The target was the transcription antitermination protein NusB from Blochmanniella floridana.

Target sequence: MKSITRRFARLCALQALYAWQLSKNDYTMISNYVIKIQNIQNFNISYFLTLYIGVIHTIKELNTLMIPYLSRGLKAIDYIEYSVLLIALFELTQCCDVPYKVVINEAIELAKIFGSEKSHKFINGVLDKIITEKLYKG

Starting nanobody, numbered sequentially along the chain: EVQLQASGGGLVQAGGSLRLSCAASRSTSEILYMGWYRQAPGKQRELVASIFDNGIRYYPDSVKGRFAISRDNAENTVYLQMNSLKPEDTAVYYCNTIDELVEEFWGQGTQVTVSS

Predicted complex (target, then binder):
Amino acid sequence: MKSITRRFARLCALQALYAWQLSKNDYTMISNYVIKIQNIQNFNISYFLTLYIGVIHTIKELNTLMIPYLSRGLKAIDYIEYSVLLIALFELTQCCDVPYKVVINEAIELAKIFGSEKSHKFINGVLDKIITEKLYKG
Amino acid sequence: EVQLQASGGGLVQAGGSLRLSCAASRSTSEILYMGWYRQAPGKQRELVASIFDNGIRYYPDSVKGRFAISRDNAENTVYLQMNSLKPEDTAVYYCNTIDELVEEFWGQGTQVTVSS
């Protein structure tokens, strides 16, 4: 149950982050739109808000983590790939109750649903390097 | 409608401490997010601490280790403990909330002034 509602919350957060990037609008208005479209029955709105708002508030720190692993920097990254990475890095750094293998798997699934044919390989490679080089401290 | 009352600001010497509080009026909607922001003259408003209803907290590097956010769910009150204050922490501090309907509310702000 927790994993199913969190998966849907990640999907909604991706859509909201993509829309936020394109519109540069109030993130609250975009959240309301996404929630209304998704029909709020059993929607994990708390986790959705955690991801969406959490990413926006920490975006500078998340960019700092990913930039060294993006060969052409942030300007060349696809908006979907960027949003998937943002969600995954937020979960890896801020959502300690989510195992890192789950974070990677969920990011790959989002990339397969919304990204281009090769997006999931790109996402997996970037996340693997960041986890190994920056986040693993044990 | 949620109304936010921020308090606890004032004048303090560098190295000192202040504790801000922000009380939210009761609402029919559950509050899912509470945050503290600050705005110095001529600068953009920036986040200094946040807490979600699941207990996840965030602090930017500029205040990490010096500021601590906490929440009293029974009183719908969020606190910001500010230690080792520096002159660059001088700003108007605002609290905000976001409820389960994704409605955002802001307090009026409280002035914090840190003298060198």

Nothing was measured in the lab: every structure was computed, and every effect was judged from the predicted interface.

## Variant 1: S29T+Y58I+I98M

Our model estimated that S29T+Y58I+I98M boosted binding. The starting design had no reliable pose on the target, but this variant settled into one. Ile58 in CDR2 packed against the target's Gly54, Thr58 and Phe90, and Met98 in CDR3 lay on the target's Leu49 and Ile53. Thr29 in CDR1 made no lasting contact. Both nonpolar side chains plausibly suited this helical surface, although no single replacement could be credited. The variant became the baseline.

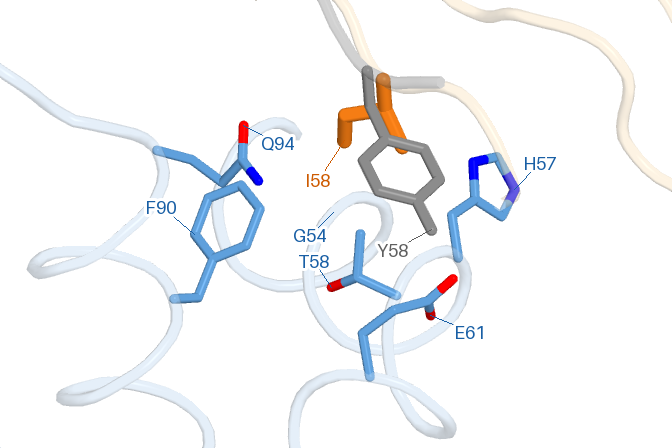
Y58I is shown with the old side chain in gray, the new one in orange and target residues, including Gly54, Thr58 and Phe90, in blue. The close-ups each come from a single predicted structure, whose polar contacts are dashed; the text counts only contacts that most of the models share.

## Variant 2: I56Y

Given I56Y, predicted binding dropped sharply. Ile56 in CDR2 had rested against Cys95 in a target loop, and with tyrosine there the model could no longer place the binder confidently. A long, rigid ring may not have fitted where the compact isoleucine sat. The baseline kept Ile56.

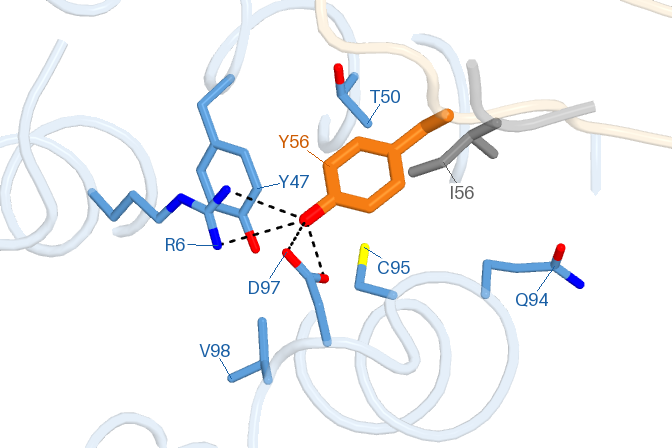
I56Y is shown near the target's Thr50, Gln94 and Cys95.

## Variant 3: S50T+D53L+I58V

Predicted affinity after S50T+D53L+I58V stood far below that of the baseline, and no dependable pose remained. Within CDR2, Ser50 had grazed the target's His57, Asp53 had hydrogen-bonded to the target's Ser46, and Ile58 had packed on the target's Gly54, Thr58 and Phe90. Leucine could not supply that side-chain hydrogen bond, and valine offered less reach than isoleucine. Either might have mattered, as might threonine's extra methyl group. None was carried forward.

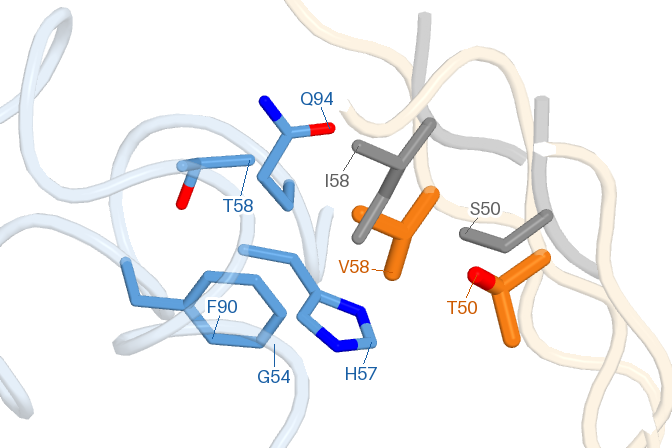
I58V and S50T are shown with the target's Gly54, His57, Thr58 and Phe90.

## Variant 4: L32F+F52L+N54D+D99N

The binder was changed by L32F+F52L+N54D+D99N, and a severe impairment of binding was predicted. Leu32 in CDR1 had packed on the target's Ile45 and Leu49, while Phe52 in CDR2 had covered the target's Leu49, Thr50 and Ile53. Binder Asn54 had hydrogen-bonded to that same Thr50, and binder Asp99 had only brushed Leu49. With packing and charge altered together, the loss of a credible pose could not be assigned to one position. The baseline stayed.

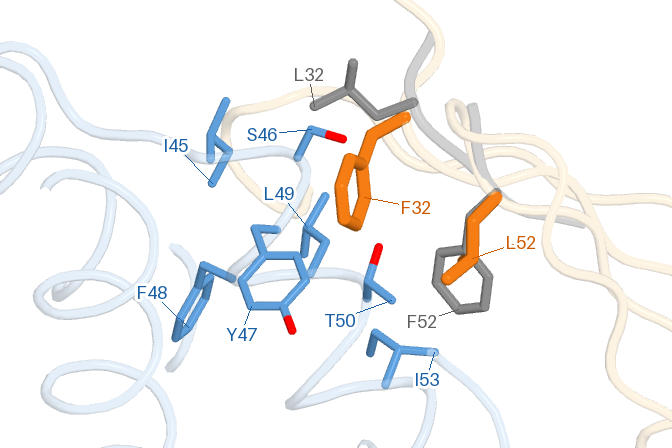
F52L and L32F are shown near the target's Ile45, Leu49, Thr50 and Ile53, with the variant laid onto the earlier design's pose.

## Variant 5: N54D

Our model estimated that N54D alone greatly diminished binding. Asn54 had formed a hydrogen bond with the target's Thr50, and the aspartate variant had no reliable pose. The two side chains are nearly identical in shape, so a negative charge, placed directly beside binder Asp53, was a likely cause. This replacement could have accounted for variant 4, though that did not clear the other changes there. Asn54 was retained.

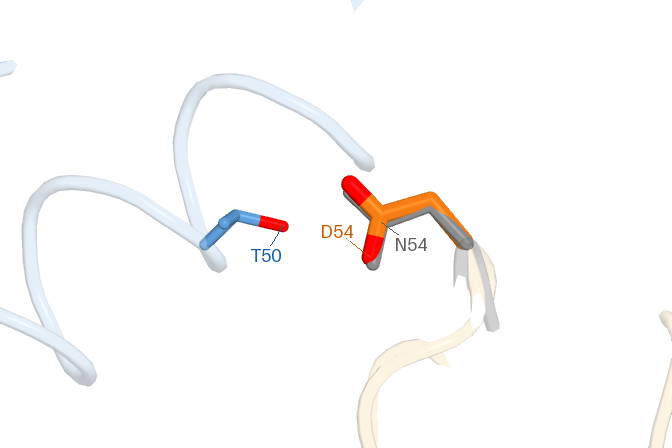
N54D is shown beside the target's Thr50, with the variant laid onto the earlier design's pose.

## Variant 6: L32T

With L32T, computed binding fell steeply and the pose became uncertain. Leu32 had lain against the target's Ile45 and Leu49, both hydrophobic. Threonine is shorter and more polar, so it probably covered that patch poorly. The replacement was dropped.

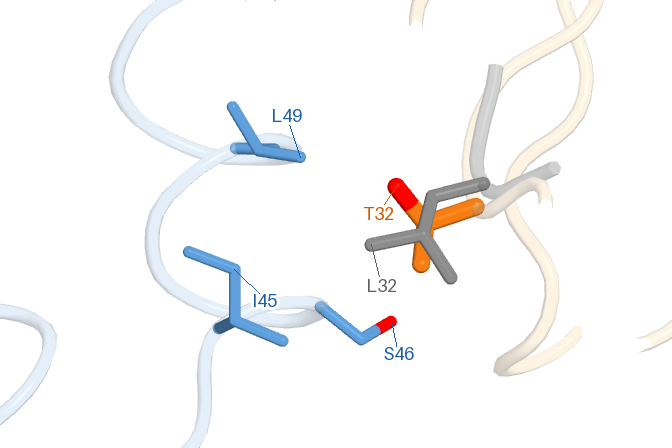
L32T is shown with the target's Ile45, Ser46 and Leu49.

## Variant 7: L101Y

Modelled affinity after L101Y stood above that of the baseline. Leu101 in CDR3 had scarcely reached the target's Gln38, whereas Tyr101 packed against it. A broad aromatic ring can lie along a glutamine side chain, and this probably turned a marginal contact into a useful one. The variant became the baseline.

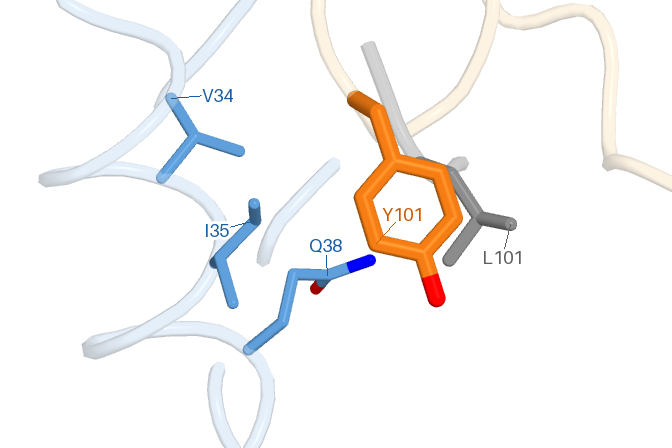
L101Y is shown with the target's Val34, Ile35 and Gln38.

## Variant 8: L32P+Y33D+D53S+Y101F

The binder received L32P+Y33D+D53S+Y101F, and the predicted result was much weaker binding, with no trustworthy pose. In CDR1, Leu32 had packed on the target's Ile45 and Leu49, and Tyr33 on the target's Ile53 and His57. Proline could have distorted the loop, and aspartate would have put a charge beside a hydrophobic residue. The binder's Asp53 hydrogen bond to target Ser46 and its Tyr101 packing on target Gln38 were also at stake. These effects could not be separated, and the baseline stayed.

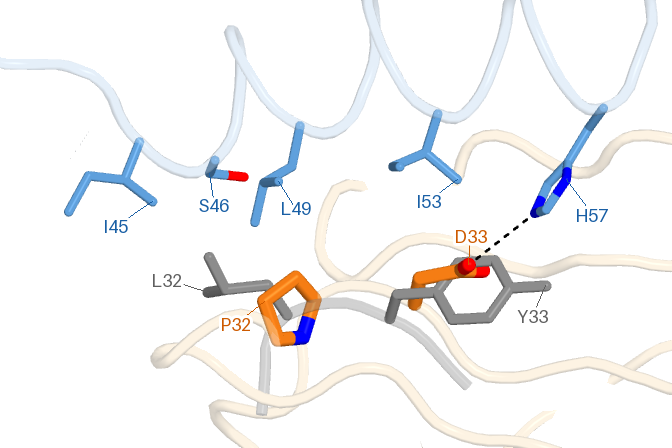
Y33D and L32P are shown with the target's Ile45, Leu49, Ile53 and His57.

## Variant 9: F52Y

Our model estimated that F52Y strongly diminished binding. Phe52 had nestled against the target's Leu49, Thr50, Ile53 and Gly54, yet adding just a hydroxyl group left the binder without a convincing pose. The site may have lacked room for that group, or a partner to repay the cost of burying it. Phe52 was kept.

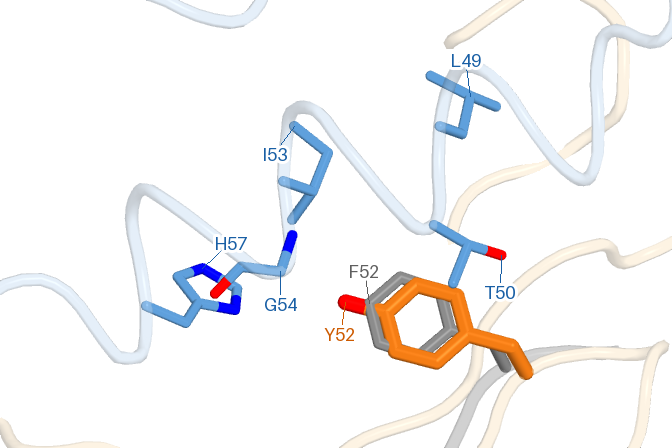
F52Y is shown against the target's Leu49, Thr50, Ile53 and Gly54.

## Variant 10: F52D

Given F52D, binding was expected to drop drastically, and the model found no reliable placement. The replacement removed the ring that had covered the target's Leu49, Thr50, Ile53 and Gly54. A short, charged side chain would give up that packing and be costly to strip of water. The baseline was unchanged.

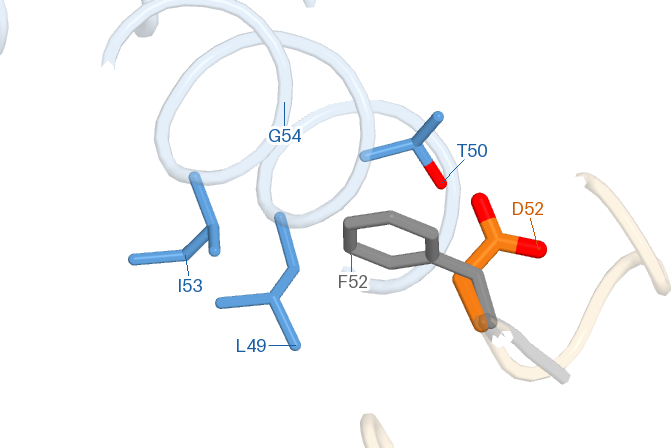
F52D is shown near the target's Leu49, Thr50, Ile53 and Gly54, with the variant laid onto the earlier design's pose.

## Variant 11: S50H+F52I+I56H+E104Y

Predicted affinity after S50H+F52I+I56H+E104Y lay far below the baseline's, again without a dependable pose. Binder Ser50 had lightly touched the target's His57, and binder Ile56 the target's Thr50, Gln94 and Cys95, so histidines might have crowded either spot. Isoleucine kept position 52 hydrophobic but lacked the flat ring that had lain on the target helix. Glu104 in CDR3 had both packed on and hydrogen-bonded to the target's Tyr27. Any of these changes could have been responsible, and none was kept.

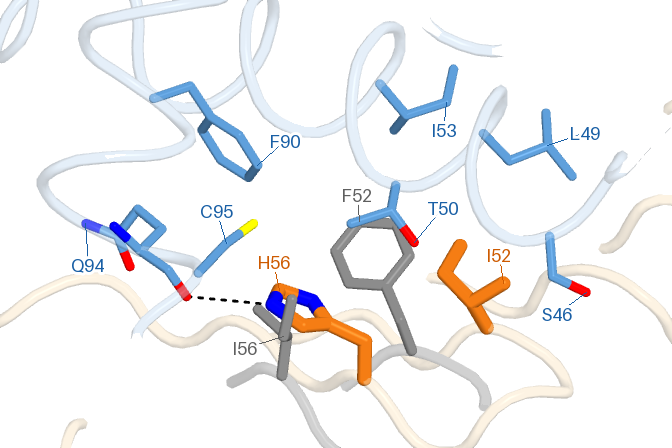
F52I and I56H are shown with the target's Leu49, Thr50, Ile53, Gln94 and Cys95.

## Variant 12: N54R+I58G+E100D+V102T

The binder was altered by N54R+I58G+E100D+V102T, and a large impairment was predicted, with no pose the model could support. Arginine brought bulk and charge where Asn54 had bonded to the target's Thr50. Glycine removed the side chain that had packed on the target's Gly54, Thr58 and Phe90. In CDR3, threonine added polarity where Val102 had met the target's Val34 and Leu49. Binder Glu100 had made a backbone hydrogen bond with the target's Gln38, which aspartate might have preserved. The cause remained unresolved, and the baseline stayed.

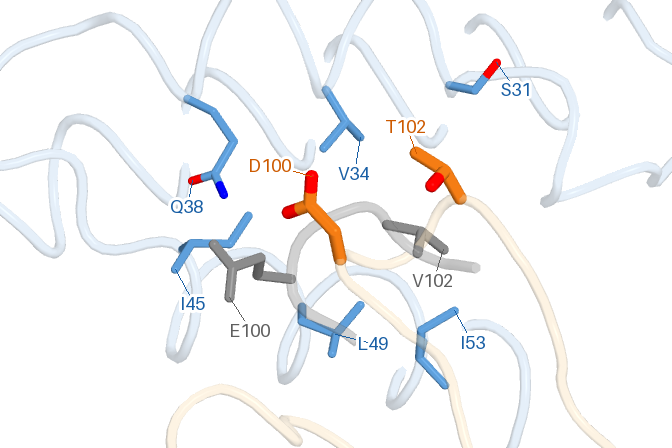
V102T and E100D are shown near the target's Val34, Gln38, Ile45 and Leu49, with the variant laid onto the earlier design's pose.

## Variant 13: N54L

Our model estimated that N54L left binding about the same. The hydrogen bond to the target's Thr50 disappeared, and Leu54 packed on the target's Ser46 and Tyr47 instead. Binder Val102 also lost its packing on the target's Leu49. The gains and losses apparently balanced. The hydrogen bond was therefore replaceable, which supported charge as the problem in N54D. The baseline kept Asn54.

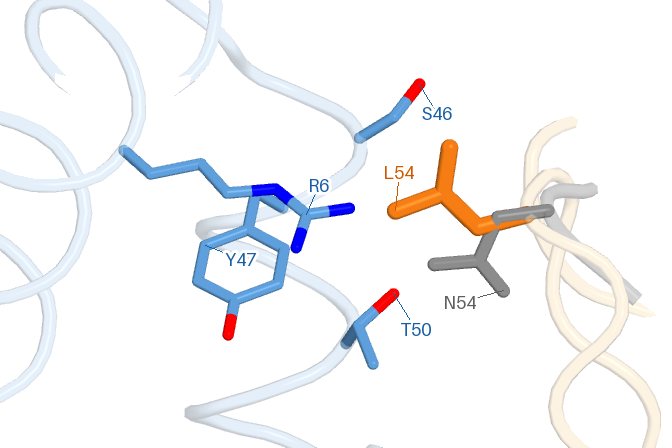
N54L is shown with the target's Ser46, Tyr47 and Thr50.

## Variant 14: F52N

With F52N, predicted binding fell heavily and no reliable pose was found. Asparagine is neutral, so charge alone could not explain this position's sensitivity. Together with the tyrosine and aspartate results, this suggested that the target surface from Leu49 to Gly54 suited a closely fitting, wholly nonpolar ring. Phe52 remained.

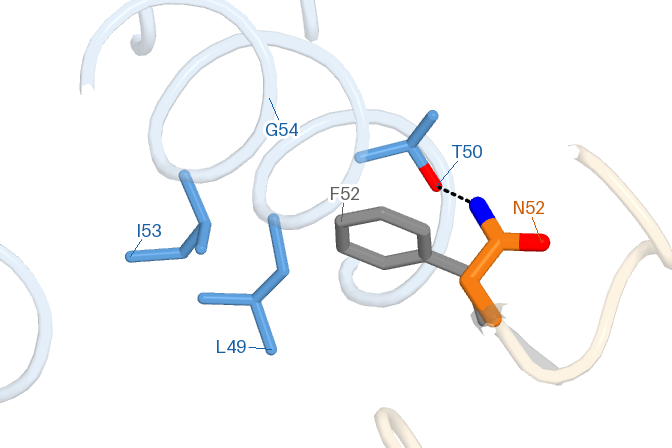
F52N is shown with the target's Leu49, Thr50, Ile53 and Gly54.

## Variant 15: Y33V

Computed affinity after Y33V stood far above that of the baseline. Tyr33 in CDR1 had packed on the target's Ile53 and His57, while Val33 only skimmed them. Elsewhere, binder Tyr101 gained packing on the target's Ile35, and binder Phe52 and Val102 were no longer packed on the target's Leu49. These contacts did not readily explain so large a gain. Possibly the bulky tyrosine had kept the binder from seating well. The variant became the baseline.

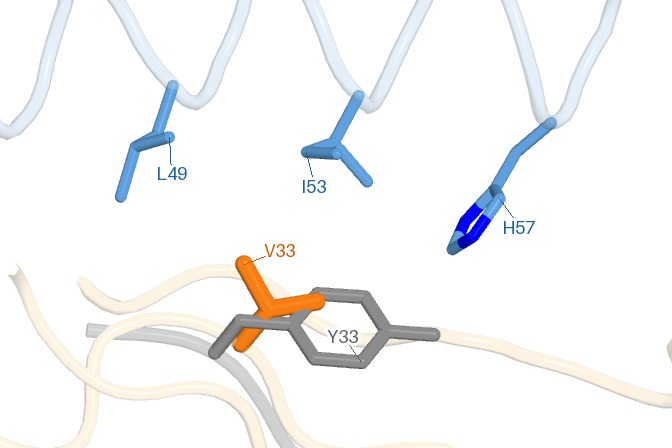
Y33V is shown with the target's Leu49, Ile53 and His57.

## Variant 16: E30K+L32Y+M34S+I58L

The binder was changed by E30K+L32Y+M34S+I58L, and enhanced binding was predicted. Tyr32 kept leucine's contacts with the target's Ile45 and Leu49 and added Ser46. Leu58 still packed on the target's Gly54, Thr58 and Phe90, but exchanged His57 for Gln94. CDR1 positions 30 and 34 had no steady target contact before or after.

Elsewhere, binder Val33 gained packing on target Ile53, binder Asp61 on target Glu61, and binder Glu100 on target Gln38. Binder Tyr37 lost a hydrogen bond to target His57. Broader coverage by Tyr32 or a better fit of Leu58 might have helped, but neither was tested alone. All four replacements entered the baseline.

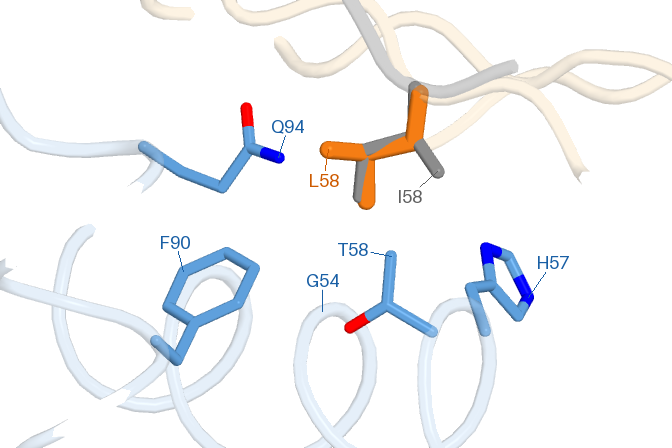
I58L is shown with the target's Gly54, His57, Thr58, Phe90 and Gln94.

## Variant 17: L58Y

Our model estimated that L58Y, which restored the starting residue, greatly diminished binding. Tyr58 hydrogen-bonded to the backbone of the target's His57 and packed on His57, Thr58 and Glu61, but gave up leucine's contacts with Gly54, Phe90 and Gln94. Binder Asp61 lost its packing and backbone hydrogen bond with target Glu61, and binder Glu100 lost its packing on target Gln38. The ring was probably too large for leucine's niche, and the new hydrogen bond did not compensate. Leu58 was kept.

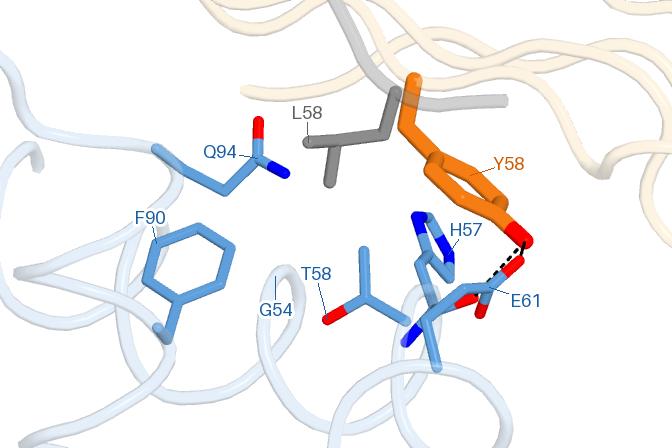
L58Y is shown with the target's Gly54, His57, Thr58, Glu61, Phe90 and Gln94.

## The final design

The best design overall was variant 16, which carried S29T+E30K+L32Y+Y33V+M34S+Y58L+I98M+L101Y relative to the start. It had a confident modelled interface and was predicted to bind far better than the starting nanobody.

Final sequence: EVQLQASGGGLVQAGGSLRLSCAASRSTTKIYVSGWYRQAPGKQRELVASIFDNGIRLYPDSVKGRFAISRDNAENTVYLQMNSLKPEDTAVYYCNTMDEYVEEFWGQGTQVTVSS

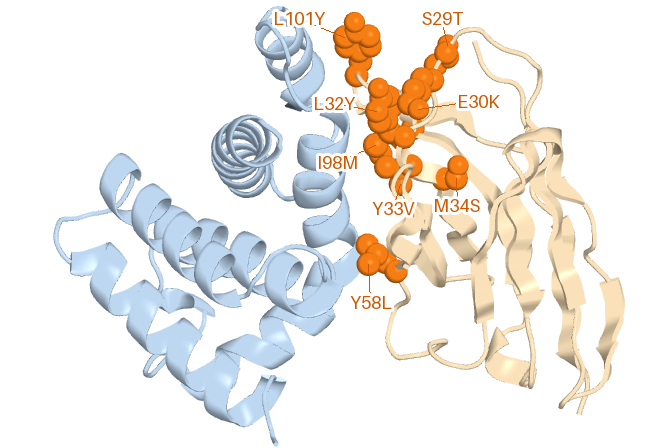
The final complex is shown with the target in pale blue, the binder in pale orange and the side chains that differ from the start as orange spheres.

## What the predictions favored

The predictions favored well-fitted, largely nonpolar packing on the target's helical face. The clearest preference was for binder Phe52, against target Thr50, Ile53 and Gly54. Position 58 suited a medium aliphatic residue, leucine or isoleucine, directed toward target Gly54, Thr58 and Phe90. Position 32 suited a sizeable side chain, leucine or tyrosine, over target Ile45 and Leu49. At position 33, beside target Ile53, the smaller valine was strongly preferred to tyrosine.

In CDR3, tyrosine was favored over leucine at position 101, against target Ile35 and Gln38. Binder Met98, Val102 and Glu104 gathered around target Tyr27, and binder Glu100 met target Gln38. In CDR2, Ser50 and Asp53 hydrogen-bonded to target His57 and Ser46, respectively. Apart from position 101, none of these was tested singly, so their importance was less certain. Position 54 accepted either neutral residue tried, asparagine or leucine.

On the binder, the predictions argued against tyrosine at 52, 56 or 58, a short polar residue at 32 or 52, and aspartate at 54.